Substitutions in an antibody Fv against the lineage-specific thermal regulator protein

The target is the lineage-specific thermal regulator protein: MRQTPPRKPDALQGTLDLLVLKTLSLGPEHGYGIAAHVQRASDDLLRMEEGSLYPALHRMEQAGWITASWQITDNNRRARVYRLARAGHKRLSDEQARWDRLADGVGRVMRFA

The starting binder is an antibody Fv: VH: QVQLQESGPGLVKPSETLSLTCTVSGFSISYYYWHWVRQAPGKGLEWLGVINTSGNTVYNTPFTSRLTISVDTSKNQFSLKLSSVTAADTAVYYCARLSFYSKHHWGQGTLVTVSS VL: EIVLTQSPDFQSVTPKEKVTITCRASQSIDFYLHWYQQKPDQSPKLLIKHADTLESGIPSRFSGSGSGTDFTLTINSLEAEDAATYYCQQLFDYKFTFGQGTKLEIK

The two are predicted to dock like this:
């Protein structure tokens, strides 16, 4: 069975990346903490499922935008904790600007008639 | 402009609970992580703990049994309670917005004295 | 637990001289370190973020360097107003702990 070439990220995937990077700009988090933050901050309008979140975390780690390490929690258990790297911070700034322009543009069209 | 202001009793008796509130203005408390830091007279800064946007807390190890940090989003406030205080808990208490990548803000600090 | 140890604890310095303060972490914290200045009866003020990046509004005589476990704050051509206590802070894990502080006084 021949695999097709990987598709370019679509707008939904770029939005997932933006939300992860934004969450990690607040501080380090494990994967469940990232998902919980996005859900609460969006008033339950957005939900991140494991099937989407963890592949995105892996991809962003490979791209050098985030880093991960194991840390001992207060419950004396291990958690894989993610942090926003310098390249990820740069990426977040660029994607935030792109999102702001997109949202403004869409909003203008939607009000126009 | 973001401003943080600590409030609460300046004097607390030993064995009682120290209780402080930080009022945040100019920004919604729901979108950041919020910290408490203290400084005993003549001593260094001591990080106490943090509450995140989901209400989850992390405390500095010596305080895990005595410290509670909570948030009241309707009042745009977060609070600190430290139980079973002694003279060693006398300090200036700061609330703060601390982050590696985002802007930082500190309250003015409030002195709490633990004395009979 | 990450422990930050600063050196020296205290230094008396002459204006216009170069001052170096060090901060050593008990484990690697990459570049997740900030430097603060605190004057008496004031809240701490952020000087250097990300180990090496000058905060907006801070004079260029301040600089930071290092990564991993060894970090340095440098004041080139010390001014009288720089008399203060300086703290490093790690932001690598959930617990944003501080070094013990370095007090600078002007001779």
């Amino acid at each position: 069975m021949r695999q097709t070439p990987p598709r370019k990220p679509d707008a939904l995937q770029g939005t997932l990346d933006l939300l992860v990077l934004k969450t990690l700009s607040l501080g380090p988090e494990h994967g469940y903490g990232i998902a919980a933050h996005v859900q609460r901050a969006s008033d339950d309008l957005l939900r991140m499922e494991e099937g989407s979140l963890y592949p995105a975390l892996h991809r962003m780690e490979q791209a050098g935008w985030i880093t991960a390490s194991w840390q001992i929690t207060d419950n004396n258990r291990r958690a894989r904790v993610y942090r926003l790297a310098r390249a990820g911070h740069k990426r977040l700034s660029d994607e935030q600007a792109r999102w702001d322009r997109l949202a403004d543009g869409v909003g203008r069209v939607m009000r126009f008639a | 402009q973001v401003q943080l202001q600590e409030s609460g009793p300046g004097l607390v008796k030993p064995s009682e609970t120290l209780s402080l509130t930080c009022t945040v203005s100019g920004f919604s408390i729901s979108y950041y992580y919020w910290h408490w830091v203290r400084q005993a007279p003549g001593k260094g800064l001591e990080w106490l703990g943090v509450i995140n946007t989901s209400g989850n807390t992390v405390y500095n190890t010596p305080f895990t049994s005595r410290l509670t940090i909570s948030v009241d989003t309707s009042k745009n406030q977060f609070s600190l309670k430290l139980s079973s205080v002694t003279a060693a808990d006398t300090a200036v208490y700061y609330c703060a917005r601390l982050s590696f990548y985002s802007k930082h803000h500190w309250g003015q600090g409030t002195l709490v004295t633990v004395s009979s | 637990e990450i422990v930050l140890t600063q050196s020296p604890d205290f230094q008396s310095v002459t204006p216009k001289e170069k001052v170096t303060i060090t901060c050593r972490a008990s484990q690697s914290i990459d570049f997740y370190l900030h430097w603060y200045q605190q004057k008496p009866d004031q809240s701490p003020k952020l000087l250097i973020k990300h180990a090496d990046t000058l905060e907006s509004g801070i004079p260029s005589r301040f600089s930071g360097s290092g990564s991993g476990t060894d970090f340095t704050l440098t004041i080139n051509s010390l001014e009288a107003e720089d008399a203060a206590t300086y703290y490093c802070q790690q932001l690598f894990d959930y617990k944003f702990t501080f070094g013990q502080g370095t007090k600078l006084e002007i001779k």

The site centers on target S25 through H30, where a helix runs into a loop. The heavy chain covers target L26 and reaches helical H37, while the light chain lies against target P28 and R83 through R86. Numbering is sequential along each chain and follows no antibody scheme. All structures and binding effects here are computed, not measured. Each variant is built on and compared with the template, the best design so far.

The first variant combines light-chain F31D and H50W. The phenylalanine rests against target R86, which the histidine only grazes. Predicted affinity decreases relative to the template, so neither is kept. The aspartate forms a salt bridge with target R86 and the tryptophan covers target A85 and R86, but light-chain Y94 loses a hydrogen bond to the target H30 backbone. The new contacts do not explain the drop, and neither substitution can be blamed alone.

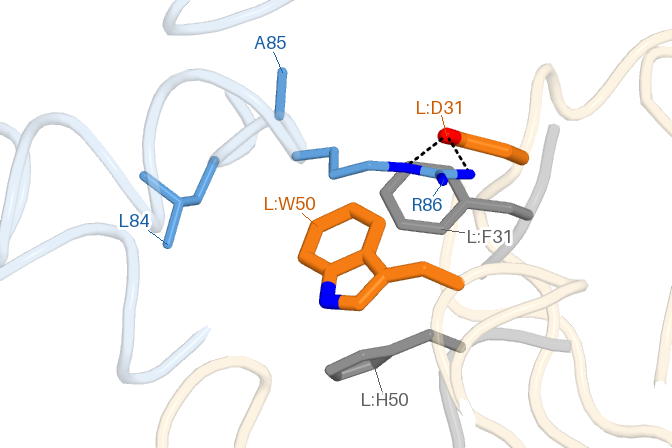
Light-chain F31D and H50W beside target L84, A85 and R86, with old side chains gray, new ones orange and target residues blue. Dashes in these pictures mark polar contacts in a single prediction; a bond that most other predictions lack is treated as absent in the text.

Heavy-chain S30R changes a CDR-H1 serine that has no steady contact with the target. It is expected to improve binding and enters the template. The arginine lies against target D43 and forms a salt bridge. In this template, reaching that carboxylate probably helps, although heavy-chain Y101 loses a hydrogen bond to the target A85 backbone.

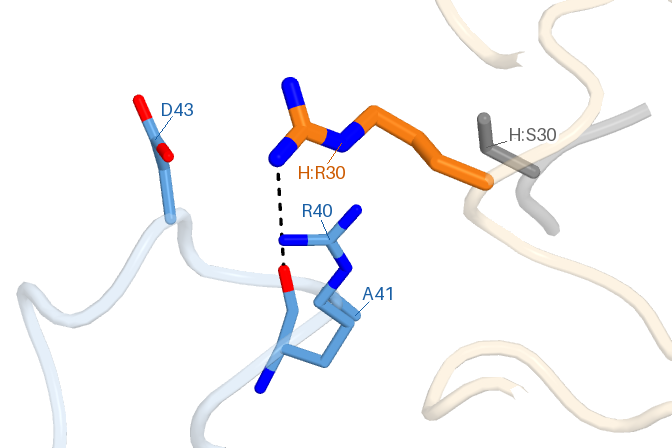
Heavy-chain S30R with target R40, A41 and D43.

Light-chain Y32M replaces a CDR-L1 tyrosine that leans on target R83 and hydrogen-bonds to the target L84 backbone. The variant is predicted to underperform the template by a wide margin, and tyrosine stays. Methionine still touches target R83 but has no hydroxyl for the backbone bond, a likely cause of the loss. Heavy-chain contacts with target A36 and D43 also slip.

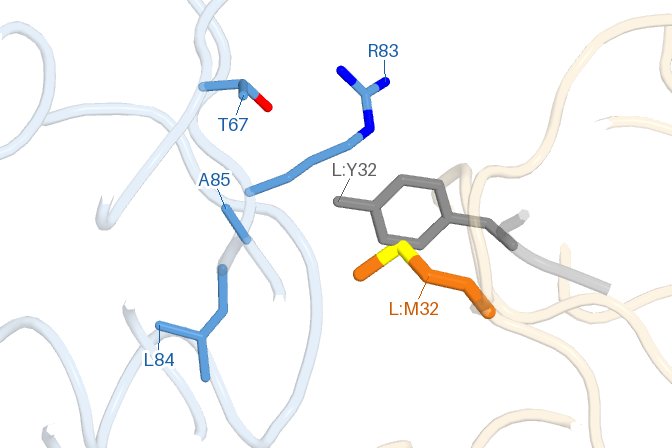
Light-chain Y32M with target T67, R83, L84 and A85.

Light-chain Y94Q, in CDR-L3, replaces a tyrosine that sits against target P28, H30 and V81 and hydrogen-bonds to that histidine. Here the substitution raises predicted binding and is carried forward. Glutamine keeps contact with target P28 and hydrogen-bonds to its backbone and to target E29. A smaller side chain may fit this loop more easily, whether or not the new bonds contribute.

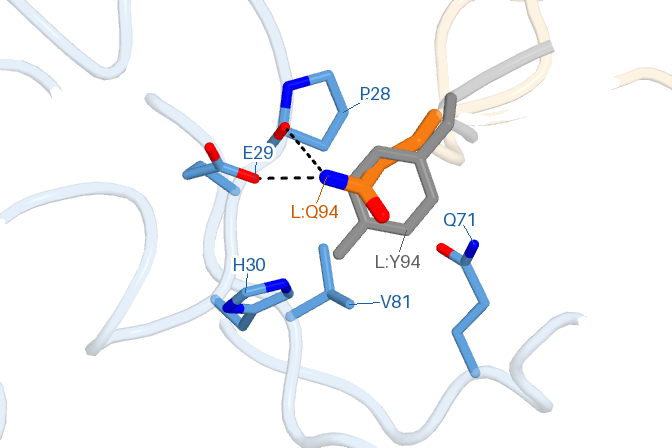
Light-chain Y94Q with target P28, E29, H30 and V81.

Heavy-chain Y33V shortens a CDR-H1 residue that touches target L26 and hydrogen-bonds to target E29. In this variant, modelled recognition is poorer than in the template, which keeps its tyrosine. Valine holds the leucine contact but loses the bond to the glutamate. The tyrosine's reach and polar tip seem to be worth more than the bonds that heavy-chain T53 and S54 gain with target R40.

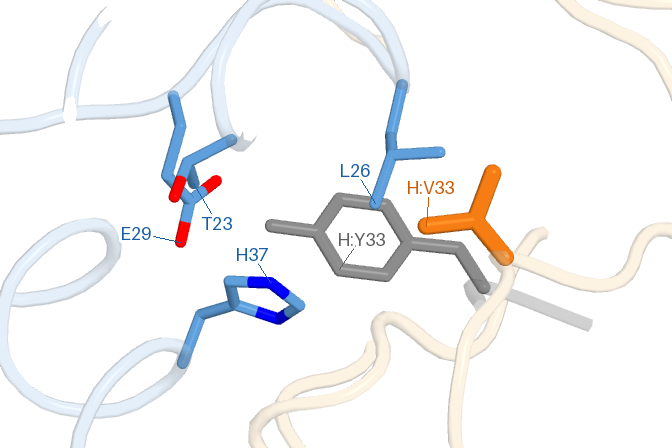
Heavy-chain Y33V with target T23, L26, E29 and H37.

Heavy-chain F100T and S102E come together in CDR-H3, where both original residues only brush target S25 and L26. Computed affinity increases, and both join the template. The threonine makes backbone-to-backbone hydrogen bonds with those two target residues, while the glutamate forms a salt bridge with target K22 and hydrogen-bonds to target S25. Heavy-chain S99 also settles onto target L26. A closer backbone fit and complementary charge are both plausible reasons, but their shares cannot be separated.

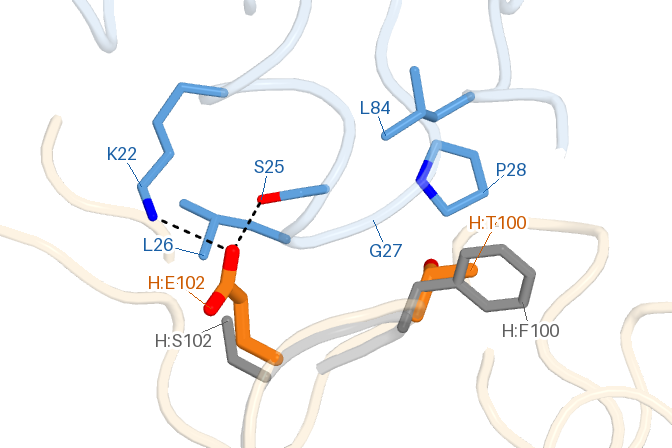
Heavy-chain F100T and S102E with target K22, S25, L26, G27 and P28.

Light-chain D93Y alters a CDR-L3 aspartate in glancing contact with target P28, Q71 and R83. It is expected to leave binding about as it is and is not adopted. The tyrosine lies against target Q71, a contact that apparently brings no net gain.

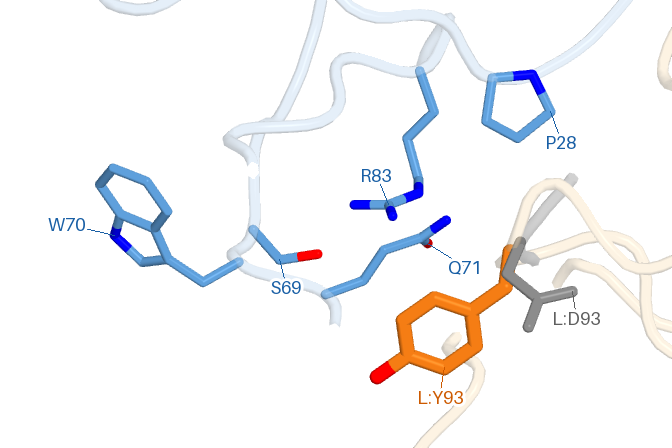
Light-chain D93Y with target P28, Q71 and R83.

Heavy-chain R30K is paired with light-chain D52G in CDR-L2. The arginine touches target A41 and forms a salt bridge with target D43, while the aspartate pairs with target R86. The variant is predicted to perform like the template, which stands. Lysine preserves the first salt bridge and glycine gives up the second. The bridge to target R86 may therefore be dispensable, unless the two changes offset each other.

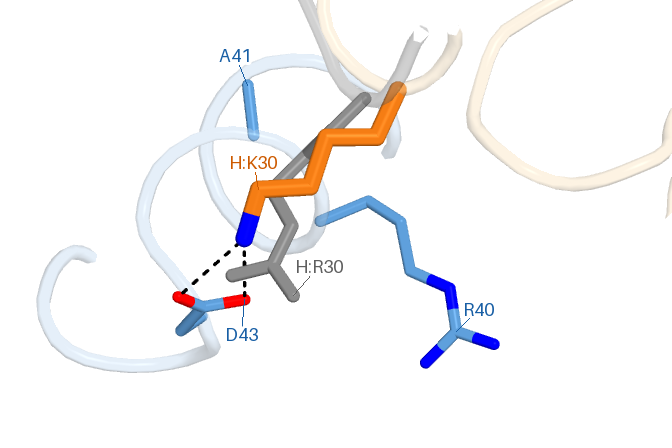
Heavy-chain R30K with target R40, A41 and D43.

Light-chain Q94I replaces the glutamine that hydrogen-bonds to target E29 and the target P28 backbone. Here predicted binding holds steady, and glutamine remains. Isoleucine trades those bonds for packing against target P28, H30 and V81, the residues the original tyrosine touched. Since polar and aliphatic side chains do about equally well, the earlier gain may have come mainly from removing the bulky ring.

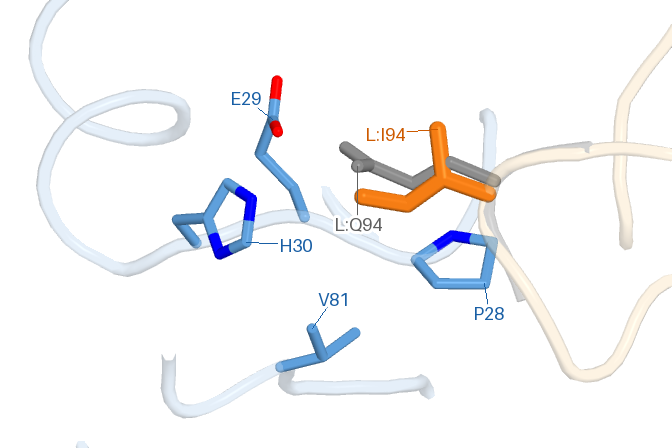
Light-chain Q94I with target P28, E29, H30 and V81.

Heavy-chain T53W enlarges a CDR-H2 threonine that rests on target H37 and hydrogen-bonds to it. Modelled recognition is poorer than in the template, and the variant is dropped. Tryptophan keeps both interactions and also reaches target R40. However, heavy-chain Y33 comes off target H37, and heavy-chain T100 loses its backbone bond to target S25. Although other bonds form, the large ring probably disturbs how the neighboring loops sit.

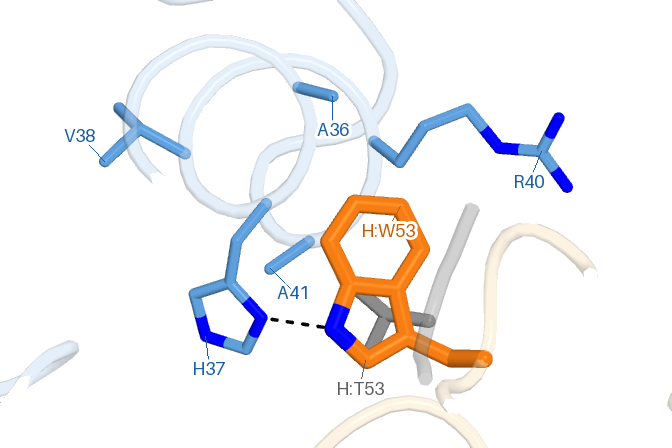
Heavy-chain T53W with target A36, H37, R40 and A41.

Heavy-chain S54R and S99R replace a CDR-H2 serine that skims target A36 and R40 and a CDR-H3 serine that rests on target L26. Predicted affinity falls far below that of the template, and both serines stay. Heavy-chain R54 lies along the target helix from G33 to R40 and forms a salt bridge with target E29. Heavy-chain R99 hydrogen-bonds to target S25 but brings its positive charge close to target K22, and heavy-chain Y33 and T100 lose the same contacts as in the previous variant. Repulsion and crowding are likely causes, though neither substitution is tested alone.

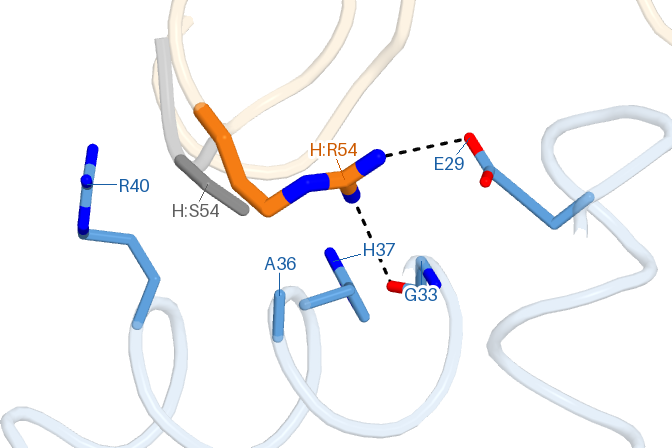
Heavy-chain S54R with target E29, G33, A36, H37 and R40.

Heavy-chain R30S restores the starting serine in place of the arginine that contacts target A41 and D43. It is expected to leave binding essentially unchanged, and the template keeps arginine. Serine only grazes target A41 and makes no salt bridge. The arginine's earlier advantage may depend on the rest of the interface, which has since changed, but the contacts do not show why.

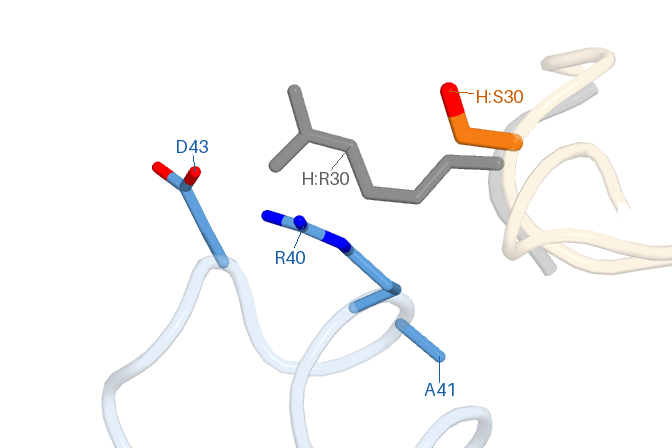
Heavy-chain R30S with target R40, A41 and D43.

Heavy-chain Y31L exchanges a CDR-H1 tyrosine that lies against target A41. The variant is computed to perform like the template and is not retained. Leucine makes the same contact, suggesting that this small nonpolar patch needs no aromatic partner.

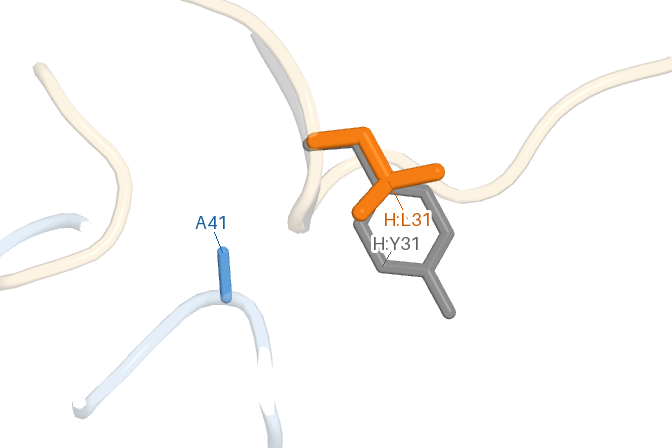
Heavy-chain Y31L with target A41.

Heavy-chain Y31G removes that same side chain from target A41 altogether. Here predicted binding stays level, and tyrosine again remains. Glycine makes only faint contact with target L26, H37 and A41, so side-chain packing at this position appears to contribute little.

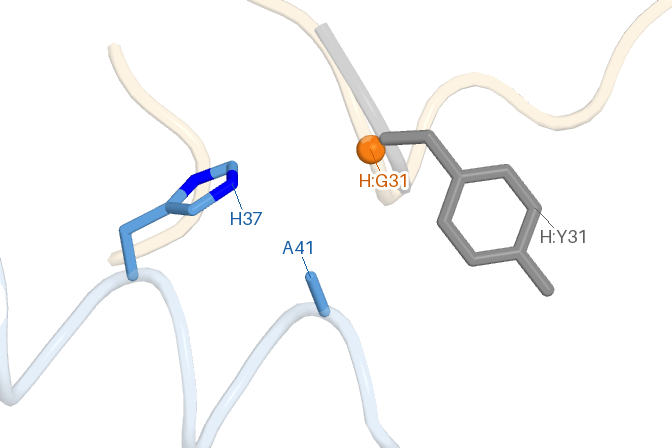
Heavy-chain Y31G with target H37 and A41.

Heavy-chain L98I changes the branching of a CDR-H3 residue that scarcely reaches target L26. Modelled recognition about equals that of the template, so leucine stays. Isoleucine's contact is just as slight, which probably explains the lack of effect.

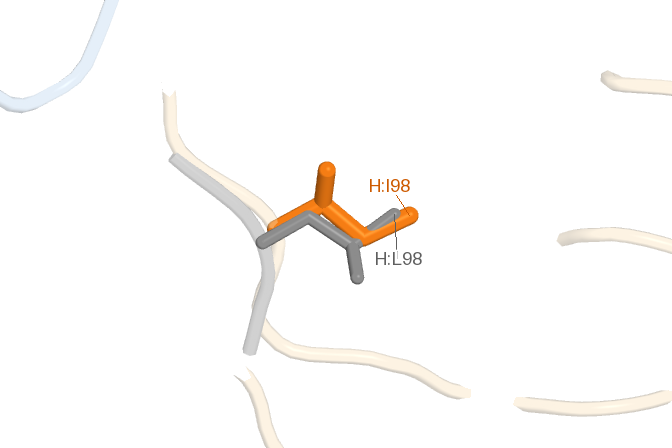
Heavy-chain L98I, with no target residue close enough to be drawn.

The best design carries heavy-chain S30R, F100T and S102E with light-chain Y94Q. It is predicted to bind far better than the starting Fv, and its interface is modelled with confidence. Its sequence is: VH: QVQLQESGPGLVKPSETLSLTCTVSGFSIRYYYWHWVRQAPGKGLEWLGVINTSGNTVYNTPFTSRLTISVDTSKNQFSLKLSSVTAADTAVYYCARLSTYEKHHWGQGTLVTVSS VL: EIVLTQSPDFQSVTPKEKVTITCRASQSIDFYLHWYQQKPDQSPKLLIKHADTLESGIPSRFSGSGSGTDFTLTINSLEAEDAATYYCQQLFDQKFTFGQGTKLEIK

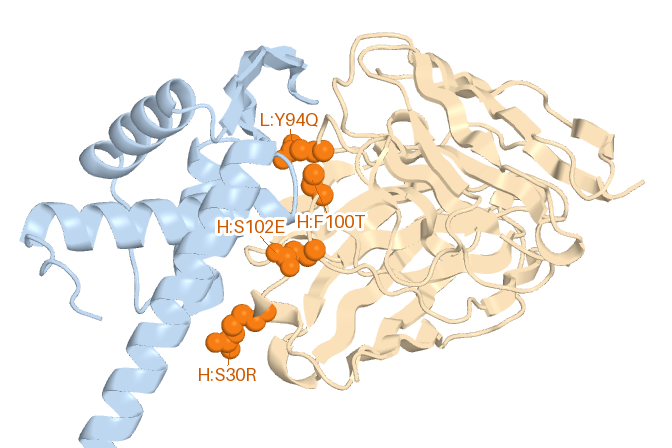
The whole final complex, with the target pale blue, the binder pale orange and side chains that differ from the start as orange spheres.

The predictions favor a CDR-H3 that lies backbone to backbone with target S25 and L26 and offers an acid to target K22, as heavy-chain T100 and E102 do together. They favor tyrosine at light-chain 32, where it reaches the target L84 backbone, and at heavy-chain 33, beside target L26 and H37. Moderate size does better than a large ring at two positions: glutamine or isoleucine at light-chain 94, against target P28, and threonine at heavy-chain 53, against target H37. Heavy-chain Y32 and Y101 and light-chain F92, K95 and F96 also line the interface, but no variant tests them.

Arginine at heavy-chain 30, near target D43, helps predicted binding early but appears optional in the final design, and heavy-chain 31 and 98 and light-chain 93 tolerate the substitutions tried. The predictions argue against trimming light-chain Y32 or heavy-chain Y33, placing tryptophan at heavy-chain 53, combining light-chain F31D with H50W, or putting arginines at both heavy-chain 54 and 99. Added contacts seem not to pay when they unsettle the existing ones around the target's central loop.